User: How does this 71-residue minibinder sit on its target, a peptidase from Stappiaceae?

Target: MTWTTHLCNAGGKLDPLRDRIHEAIALVREKVEAVAPPVSLDVVVQVIPGGVIPERGFVGHTLTGDLVYLTLDPANQNLQENMGEPFERMIAHELHHALRFGTVGYGSTLGEALVAEGLAGLFSHQLYGNAPEPWEAPEASDLDHLEAADAAWDAAAYDHRAWFFGSGDYPRWLGYRLGYRLVEAYLTAHPAQTAASLADAPAADFRSVVKSLAA

Starting design: MKVKDIEDIQDMEEFAAEFAEENFDNFDEAADEVYKEFAELKGGFGSPNAFFWLLKQGYLLEKERRERRRR

The two are predicted to dock like this:
């Protein structure tokens, strides 16, 4: 099983980061392979000014079970301080998506998105022992949305950007926070399981936790 | 190209480029509308996050192209 890293670095903007990027990918691979079956992976690293999470200076996207994009903005003022463990945690988050793509897939419904993102967040937490990411940290009002999440659980045409990125009336990151809570509660109830062991678990397995949290 | 015809990264990049040119002035609203077509496809290419991200990349490239033409 091979991981190939492709640096899109024709302009040289990744030069100061090159060694750290390779180190981070290797460290994440070591942690992931300790808890999950090895996979073949292409990791594409690119620079897109402004195409990142502003608070971090990077963003990751899993496109298939064997293709992950890591996008950085060297001009972003937050990037340097986040190139340590936060960068590794972002890669780990994407690796869970890659594992899930190879089994049940990411899915197309709200419930599937909540579970996929919650598992990816808990996976990162389990590998690194960190506090929840800023977009995962619980807020008191999050539970006010559980009834709506349950009602829309099977909806394929749900408003993804409203639920996850705050483009409508929902708080920014709501779907990440709810997903994290759902998976966290599930793992508490099933202490023999991990985010890694649940990579192939259908989203339906988690739905009863929504009802329990809403109660 | 239609959303249902997207099977790989090259198809998605072609779709995103055409989409951005056609919908430049109302990009965010148009992206939310076309996402409904993507969401109806069980097992479509990528994920919702990847779909919106690739559409945005097409928009940013079109924006750069238009800015160069105005100089």
């Amino acid at each position: 099983m091979t991981w190939t890293t492709h640096l899109c670095n024709a302009g040289g903007k990744l030069d100061p980061l090159r060694d750290r990027i390779h180190e981070a990918i290797a460290l994440v691979r070591e942690k992931v392979e300790a808890v999950a079956p090895p996979v073949s992976l292409d990791v594409v690293v690119q620079v897109i000014p402004g195409g990142v999470i502003p608070e971090r200076g990077f963003v990751g996207h899993t496109l298939t079970g064997d293709l992950v994009y890591l996008t950085l903005d060297p001009a972003n003022q937050n990037l340097q301080e986040n190139m340590g463990e936060p960068f590794e945690r972002m890669i780990a988050h994407e690796l869970h998506h890659a594992l899930r793509f190879g089994t049940v897939g990411y899915g197309s419904t709200l419930g599937e998105a909540l579970v996929a993102e919650g598992l990816a967040g808990l996976f990162s937490h389990q590998l690194y022992g960190n506090a929840p990411e800023p977009w995962e940290a619980p807020e008191a009002s999050d539970l006010d949305h559980l009834e709506a999440a349950d009602a829309a659980w099977d909806a394929a045409a749900y408003d993804h950007r409203a639920w996850f990125f705050g483009s409508g009336d929902y708080p920014r990151w709501l779907g990440y926070r709810l997903g994290y809570r759902l998976v966290e509660a599930y793992l508490t109830a099933h202490p023999a399981q991990t985010a890694a062991s649940l990579a192939d678990a259908p989203a339906a397995d988690f739905r009863s936790v929504v009802k329990s949290l809403a109660a | 190209m239609k959303v249902k015809d997207i099977e790989d990264i090259q198809d998605m990049e072609e779709f995103a480029a055409e989409f951005a040119e056609e919908n430049f002035d109302n990009f965010d609203e148009a992206a939310d509308e076309v996402y409904k077509e993507f969401a109806e496809l069980k097992g479509g290419f990528g994920s919702p996050n990847a779909f919106f991200w690739l559409l945005k990349q097409g928009y940013l490239l079109e924006k750069e192209r238009r800015e160069r033409r105005r100089r």

Reply: Mainly through its third helix, where Asn49 hydrogen-bonds to target Glu117, His160 and Tyr176, while Pro48, Phe52, Trp53, Leu54 and Gln57 supply packing. From helix 2, Asp28 and Asp32 form salt bridges with target Arg161. Helix 1 and the loop before helix 3 both reach target Leu63. All structures and binding changes here come from computational prediction, not laboratory measurement.

User: Would a binder with Ile9 to Val and Phe52 to Met be preferred over this parent?

Reply: Ile9, in helix 1, touches target Leu63, and Phe52 lies against target His160 and Arg161. The parent is predicted to bind better and stays. Val9 adds target Leu67, but Met52 loses target His160, and binder Asp28 loses its salt bridge. A flat ring may suit position 52 better than a flexible chain.

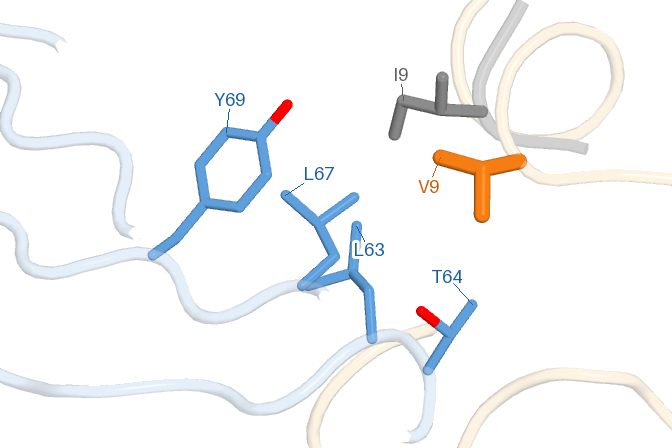
Ile9 to Val beside target Leu63, Thr64, Leu67 and Tyr69, with the old side chain gray, the new one orange and target residues blue. Only one of the repeated predictions is pictured each time, with dashes for its possible hydrogen bonds; only those that persist from model to model count as bonds in the text.

User: Do Glu40 to Asp, Asn49 to Gln and Phe52 to Ala make a weaker binder?

Reply: Glu40, in helix 2, only grazes target Ala157, whereas Asn49 and Phe52 both engage target His160. Predicted binding is much weaker. The mutant cannot be placed reliably, but lengthening a hydrogen-bonding side chain while removing a nearby ring plausibly disrupts the interface's centre.

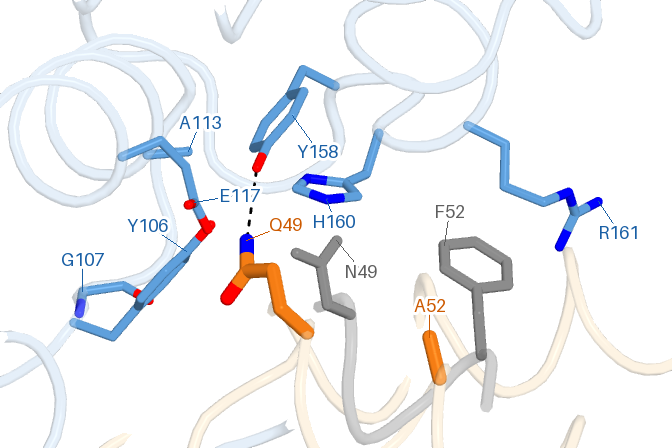
Asn49 to Gln and Phe52 to Ala, with target Glu117, His160 and Arg161.

User: Do Tyr35 to His and Phe45 to Met push affinity up or down?

Reply: Tyr35, in helix 2, rests on target His160, and the loop's Phe45 covers target Leu63 and Thr64. Predicted affinity goes down. No dependable binding arrangement emerges, so lost packing from the two large rings is only a guess.

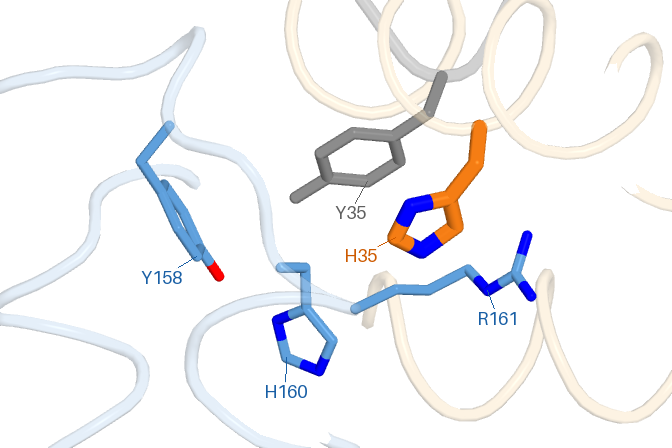
Tyr35 to His, with target Tyr158, His160 and Arg161.

User: Would Ala31 to Phe, Tyr35 to Phe and Ala50 to Leu beat the parent?

Reply: Ala31, in helix 2, brushes target Arg161, Tyr35 meets target His160, and Ala50, in helix 3, skims target His61, Thr62 and Leu63. The parent is predicted to bind far better. The mutant's placement is uncertain, though one or both alanine sites may lack room for bulk.

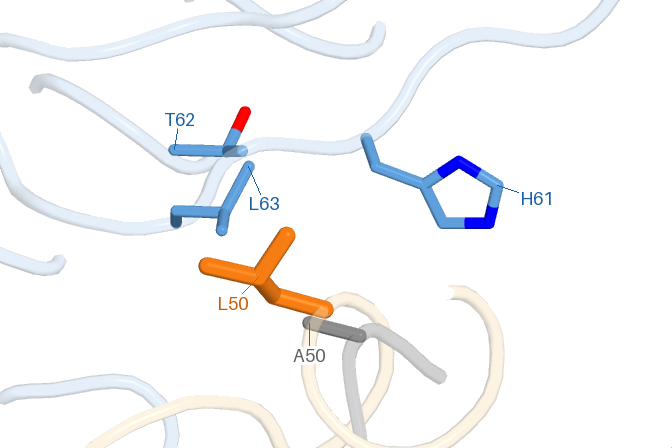
Ala50 to Leu, laid onto the parent's pose, with target His61, Thr62 and Leu63.

User: Is binding weaker with Ile9 to Leu and Pro48 to Leu?

Reply: Ile9 contacts target Leu63, while Pro48 sits against target Tyr106 and His160. Yes, it is predicted to be weaker. Leu9 adds target Tyr69, Leu48 trades both partners for target Ser108, and binder Asn49 loses its bond to target Glu117. Proline's rigidity at the start of helix 3 may help position that neighbouring asparagine.

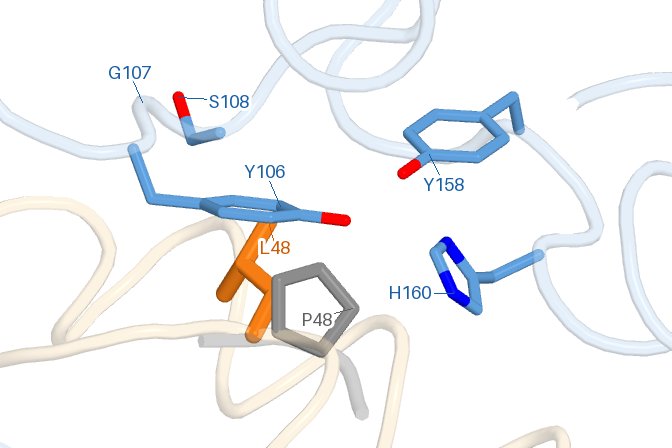
Pro48 to Leu, with target Tyr106, Ser108 and His160.

User: Which way do Tyr35 to Met and Trp53 to Leu move affinity?

Reply: Tyr35 leans on target His160, and Trp53 on target His61 and Tyr69. Neither way, the predictions suggest, so the parent stays. Met35 has no consistent partner, Leu53 meets target Val59 and His61, and binder Phe38 and Ala50 gain packing. Those gains may offset the missing rings.

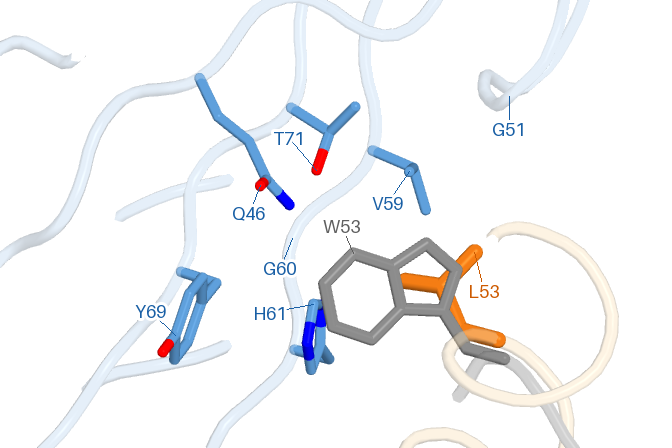
Trp53 to Leu, with target Val59, His61 and Tyr69.

User: Would Ala39 to Pro with Leu54 to Tyr be preferred?

Reply: Ala39 lightly touches target Ser108, Ala156 and Ala157, and Leu54 presses on target Leu63. No, modelled binding favors the parent. Pro39 stays marginal and Tyr54 keeps the same partner, so the contacts explain little. Proline, lacking a backbone amide hydrogen, may destabilize helix 2.

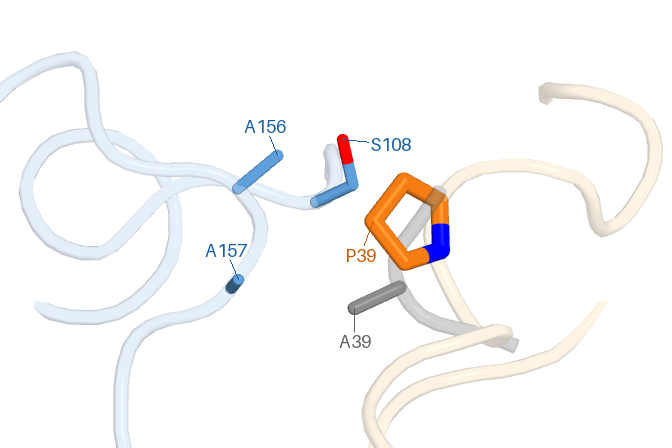
Ala39 to Pro, with target Ser108, Ala156 and Ala157.

User: Do Ala39 to Lys, Glu40 to Ile and Phe45 to Met weaken binding?

Reply: Ala39 and Glu40 just reach the target loop around Ala157, while Phe45 covers target Leu63 and Thr64. Yes, this is a weaker binder by prediction. Lys39 hydrogen-bonds to the backbone of target Ser108 and Ala156, but Ile40 and Met45 make no lasting contact. The lost packing may outweigh the new bonds.

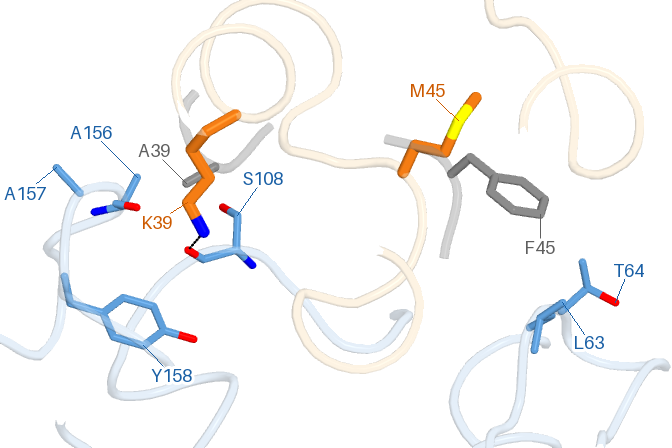
Ala39 to Lys and Phe45 to Met, with target Leu63, Thr64, Ser108 and Ala156.

User: Does affinity rise or fall with Phe45 to Tyr and Gln57 to Met?

Reply: Phe45 lies over target Leu63 and Thr64, and Gln57 against target Ile48. Computed affinity falls. Both replacements keep those partners, leaving the drop unexplained by the contacts.

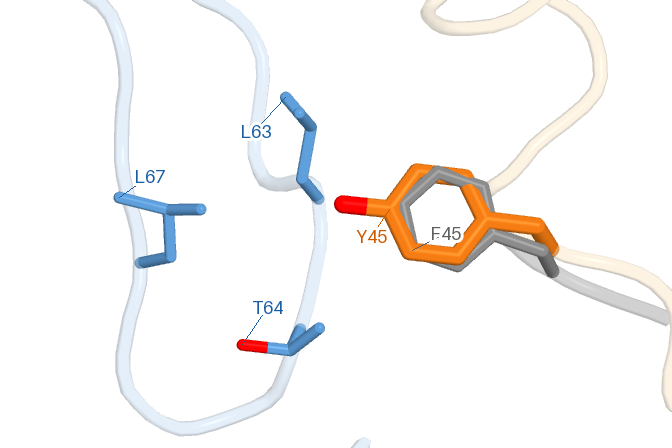
Phe45 to Tyr, with target Leu63, Thr64 and Leu67.

User: Would Ile9 to Val with Tyr35 to Ile engage the target better than the parent?

Reply: Ile9 touches target Leu63, and Tyr35 target His160. Yes, the mutant is predicted to bind better and becomes the parent. The binder shifts, with Val9 adding target Leu67 and Ile35 settling on target Arg161. Binder Glu13 gains a hydrogen bond to target Tyr69, and binder Lys36 meets target Asp159. Val9 also appeared in a losing mutant, so its companion mutation probably matters.

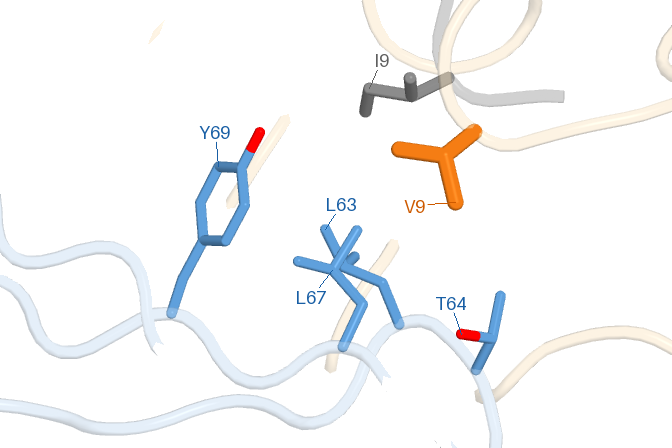
Ile9 to Val, with target Leu63, Leu67 and Tyr69.

User: Is this new parent weakened by Gly46 to Thr and Phe52 to Tyr?

Reply: Gly46, in the loop, hardly reaches target Phe101, and Phe52 now rests on target Arg161 and Phe165. Predicted binding is stronger, in fact, and both mutations carry forward. Thr46 nestles against target Leu63 and hydrogen-bonds to its backbone, Tyr52 keeps the ring's partners, and binder Gln57 gains bonds to target Gly51 and Thr71. Threonine may anchor a flexible loop, though its effect cannot be separated from tyrosine's.

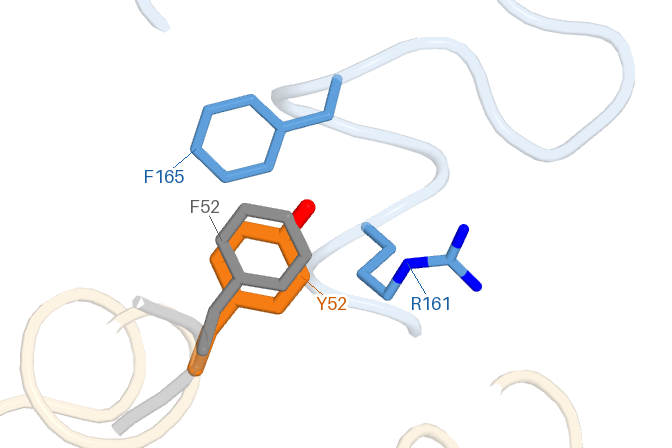
Phe52 to Tyr, with target Arg161 and Phe165.

User: Do Glu13 to Phe, Thr46 to Trp and Tyr52 to Asp send affinity up or down?

Reply: Glu13, in helix 1, bonds to target Tyr69, Thr46 bonds to target Leu63, and Tyr52 lies on target Arg161 and Phe165. Down, by prediction. Phe13 contacts target Leu63 and Tyr69, Trp46 makes only glancing contact, and Asp52 forms a salt bridge with target Arg161. That charge pair apparently cannot repay two lost hydrogen bonds and the tyrosine ring.

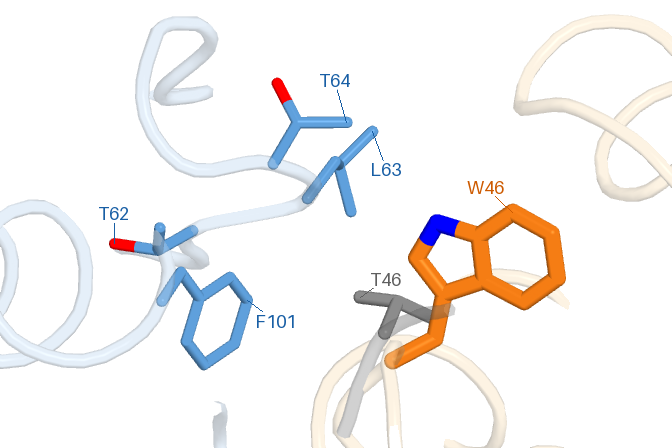
Thr46 to Trp, with target Thr62, Leu63, Thr64 and Phe101.

User: Would Val9 to Leu with Asn49 to Met be favored over the parent?

Reply: Val9 touches target Leu63 and Leu67, and Asn49 in this parent bonds to target Tyr176. No, the parent is expected to bind far better. Leu9 keeps only target Leu63, and Met49 rests on target Phe165 without hydrogen bonding. As the glutamine mutant also suggested, this polar site seems to suit a short amide.

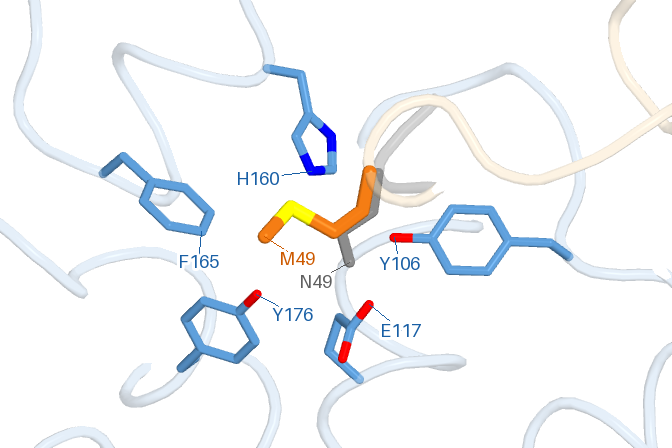
Asn49 to Met, with target Glu117, His160, Phe165 and Tyr176.

User: Do Glu13 to Leu and Ala50 to Val make the binder weaker?

Reply: Glu13 bonds to target Tyr69, and Ala50 now fits against target His61 and Leu63. Yes, far weaker in the predictions. Leu13 scarcely reaches the tyrosine, and although Val50 keeps its partners, binder Asn49 loses its bond to target Tyr176. The branched valine may nudge helix 3 out of place, and losing glutamate's bond could also contribute.

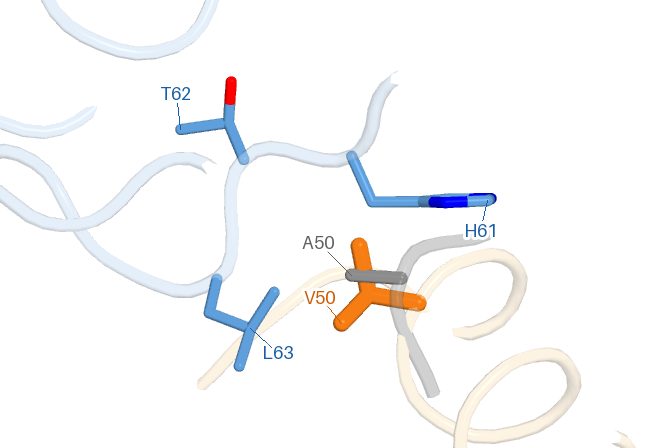
Ala50 to Val, with target His61, Thr62 and Leu63.

User: Where do Ala39 to Ile, Leu41 to Lys and Phe45 to Leu take affinity?

Reply: Ala39 grazes target Ser108 and Ala156, Leu41 in helix 2 has no regular target partner, and Phe45 now only brushes target Leu63 and Phe101. Predicted affinity goes up, making this the parent. Ile39 fits against target Ser108, Ala156 and Tyr158, and binder Lys36 gains a salt bridge with target Asp159. Lys41 and Leu45 add no contacts, so filling space at 39 is the likeliest explanation, though it is not tested alone.

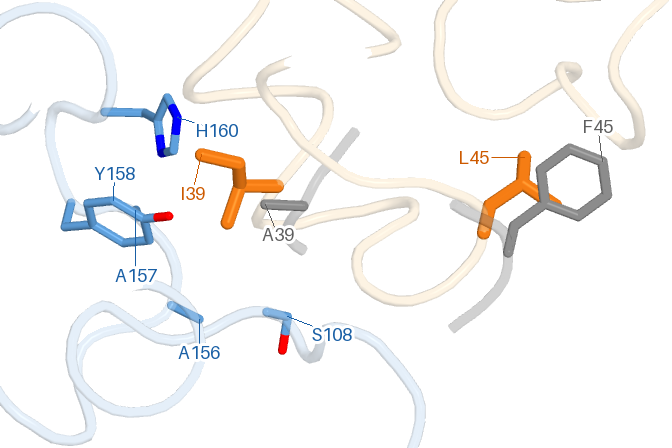
Ala39 to Ile and Phe45 to Leu, with target Ser108, Ala156 and Tyr158.

User: Would Ile6 to Leu with Asp28 to Glu be preferred?

Reply: Ile6, in a loop, has no stable target contact, and Asp28 now only skims target Arg161. No, neither design is predicted to bind better, so the parent stays. Leu6 remains unengaged, while the longer Glu28 forms a salt bridge with that arginine. This may add little because binder Asp32 already pairs with it.

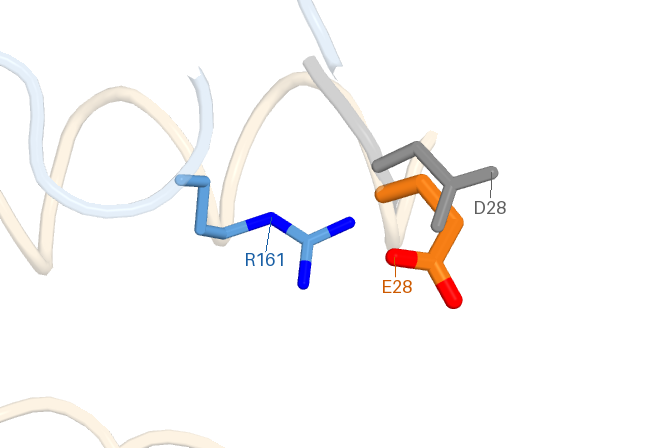
Asp28 to Glu, with target Arg161.

User: Is binding weakened by Thr46 to Val and Trp53 to Phe?

Reply: Thr46 now bonds to the backbone of target Thr62 and Leu63, and Trp53 spans target Gly51, Val59 and His61. Yes, modelled binding is much weaker. Val46 touches target Leu63 but lacks threonine's hydroxyl, and Phe53 meets target Ile48, His61 and Tyr69. Since leucine at 53 was tolerated in an earlier parent, the lost backbone bonds are the stronger suspect.

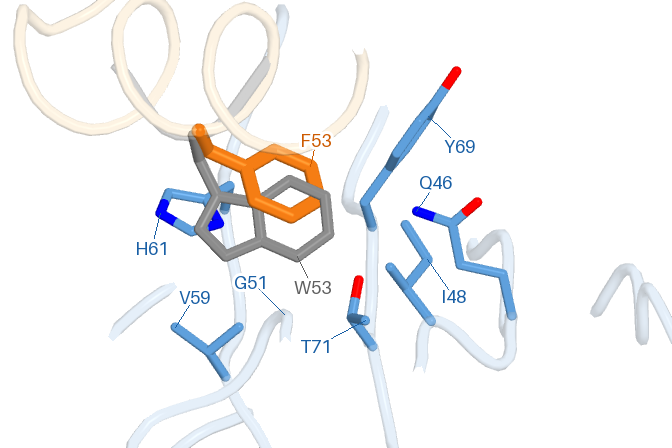
Trp53 to Phe, with target Ile48, Gly51, Val59, His61 and Tyr69.

User: Do Glu13 to Leu, Ser47 to Glu and Leu54 to Val raise or lower affinity?

Reply: Glu13 bonds to target Tyr69, the loop's Ser47 lies against target Tyr106, and Leu54 against target Leu63. They lower predicted affinity sharply. Leu13 disengages and Val54 nearly does. Glu47 bonds to the backbone of target Thr62 but approaches target Glu94 and Glu117, so charge repulsion probably compounds the lost contacts.

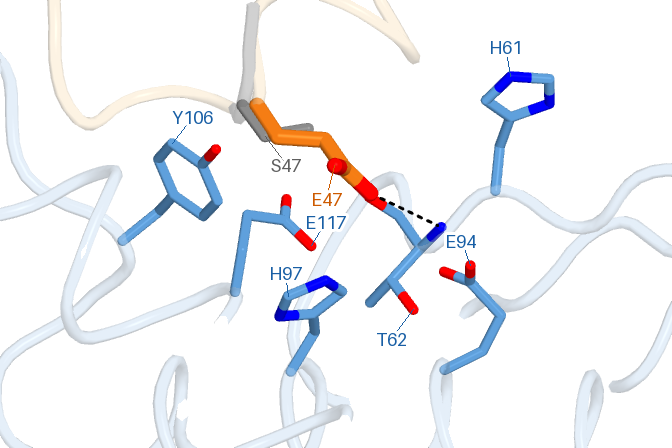
Ser47 to Glu, with target Thr62, Glu94, Tyr106 and Glu117.

User: Which design is best overall?

Reply: The one carrying Ile9 to Val, Tyr35 to Ile, Ala39 to Ile, Leu41 to Lys, Phe45 to Leu, Gly46 to Thr and Phe52 to Tyr. It is predicted to bind far better than the start, with a confidently modelled interface.

Final design: MKVKDIEDVQDMEEFAAEFAEENFDNFDEAADEVIKEFIEKKGGLTSPNAFYWLLKQGYLLEKERRERRRR

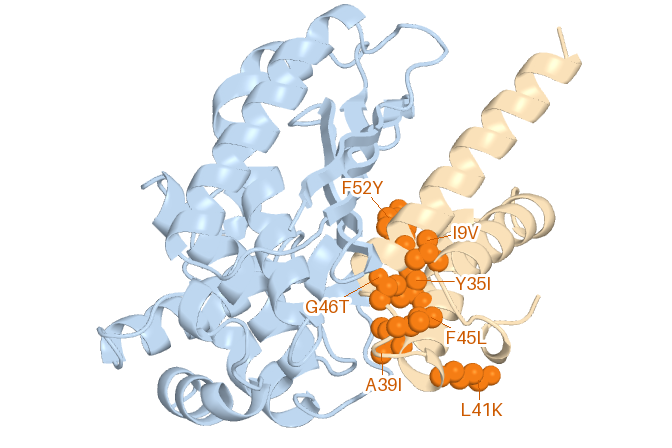
The final complex, with the target pale blue, the binder pale orange and side chains that differ from the start as orange spheres.

User: What does this target want from a binder?

Reply: The mutations come in groups, so each position's preference is an inference. At the binder's centre, the predictions favor a rigid Pro48, a small Ala50, and Asn49 bonding to target Glu117, His160 and Tyr176. They also favor hydrogen bonds from binder Thr46 to the backbone of target Thr62 and Leu63, and from binder Glu13 to target Tyr69.

Packing surrounds these bonds. Binder Val9 and Leu54 cover target Leu63, binder Trp53 lies on target His61, and binder Ile39 fills the space by target Ala156 and Tyr158. Target Arg161 takes binder Ile35 and an aromatic ring at 52, while binder Asp32 and Lys36 complement the charges of target Arg161 and Asp159.

The predictions disfavor longer side chains at binder position 49, bulk at 50, losing the hydroxyl at 46, proline at 39, and negative charge at 47 beside the target's glutamates.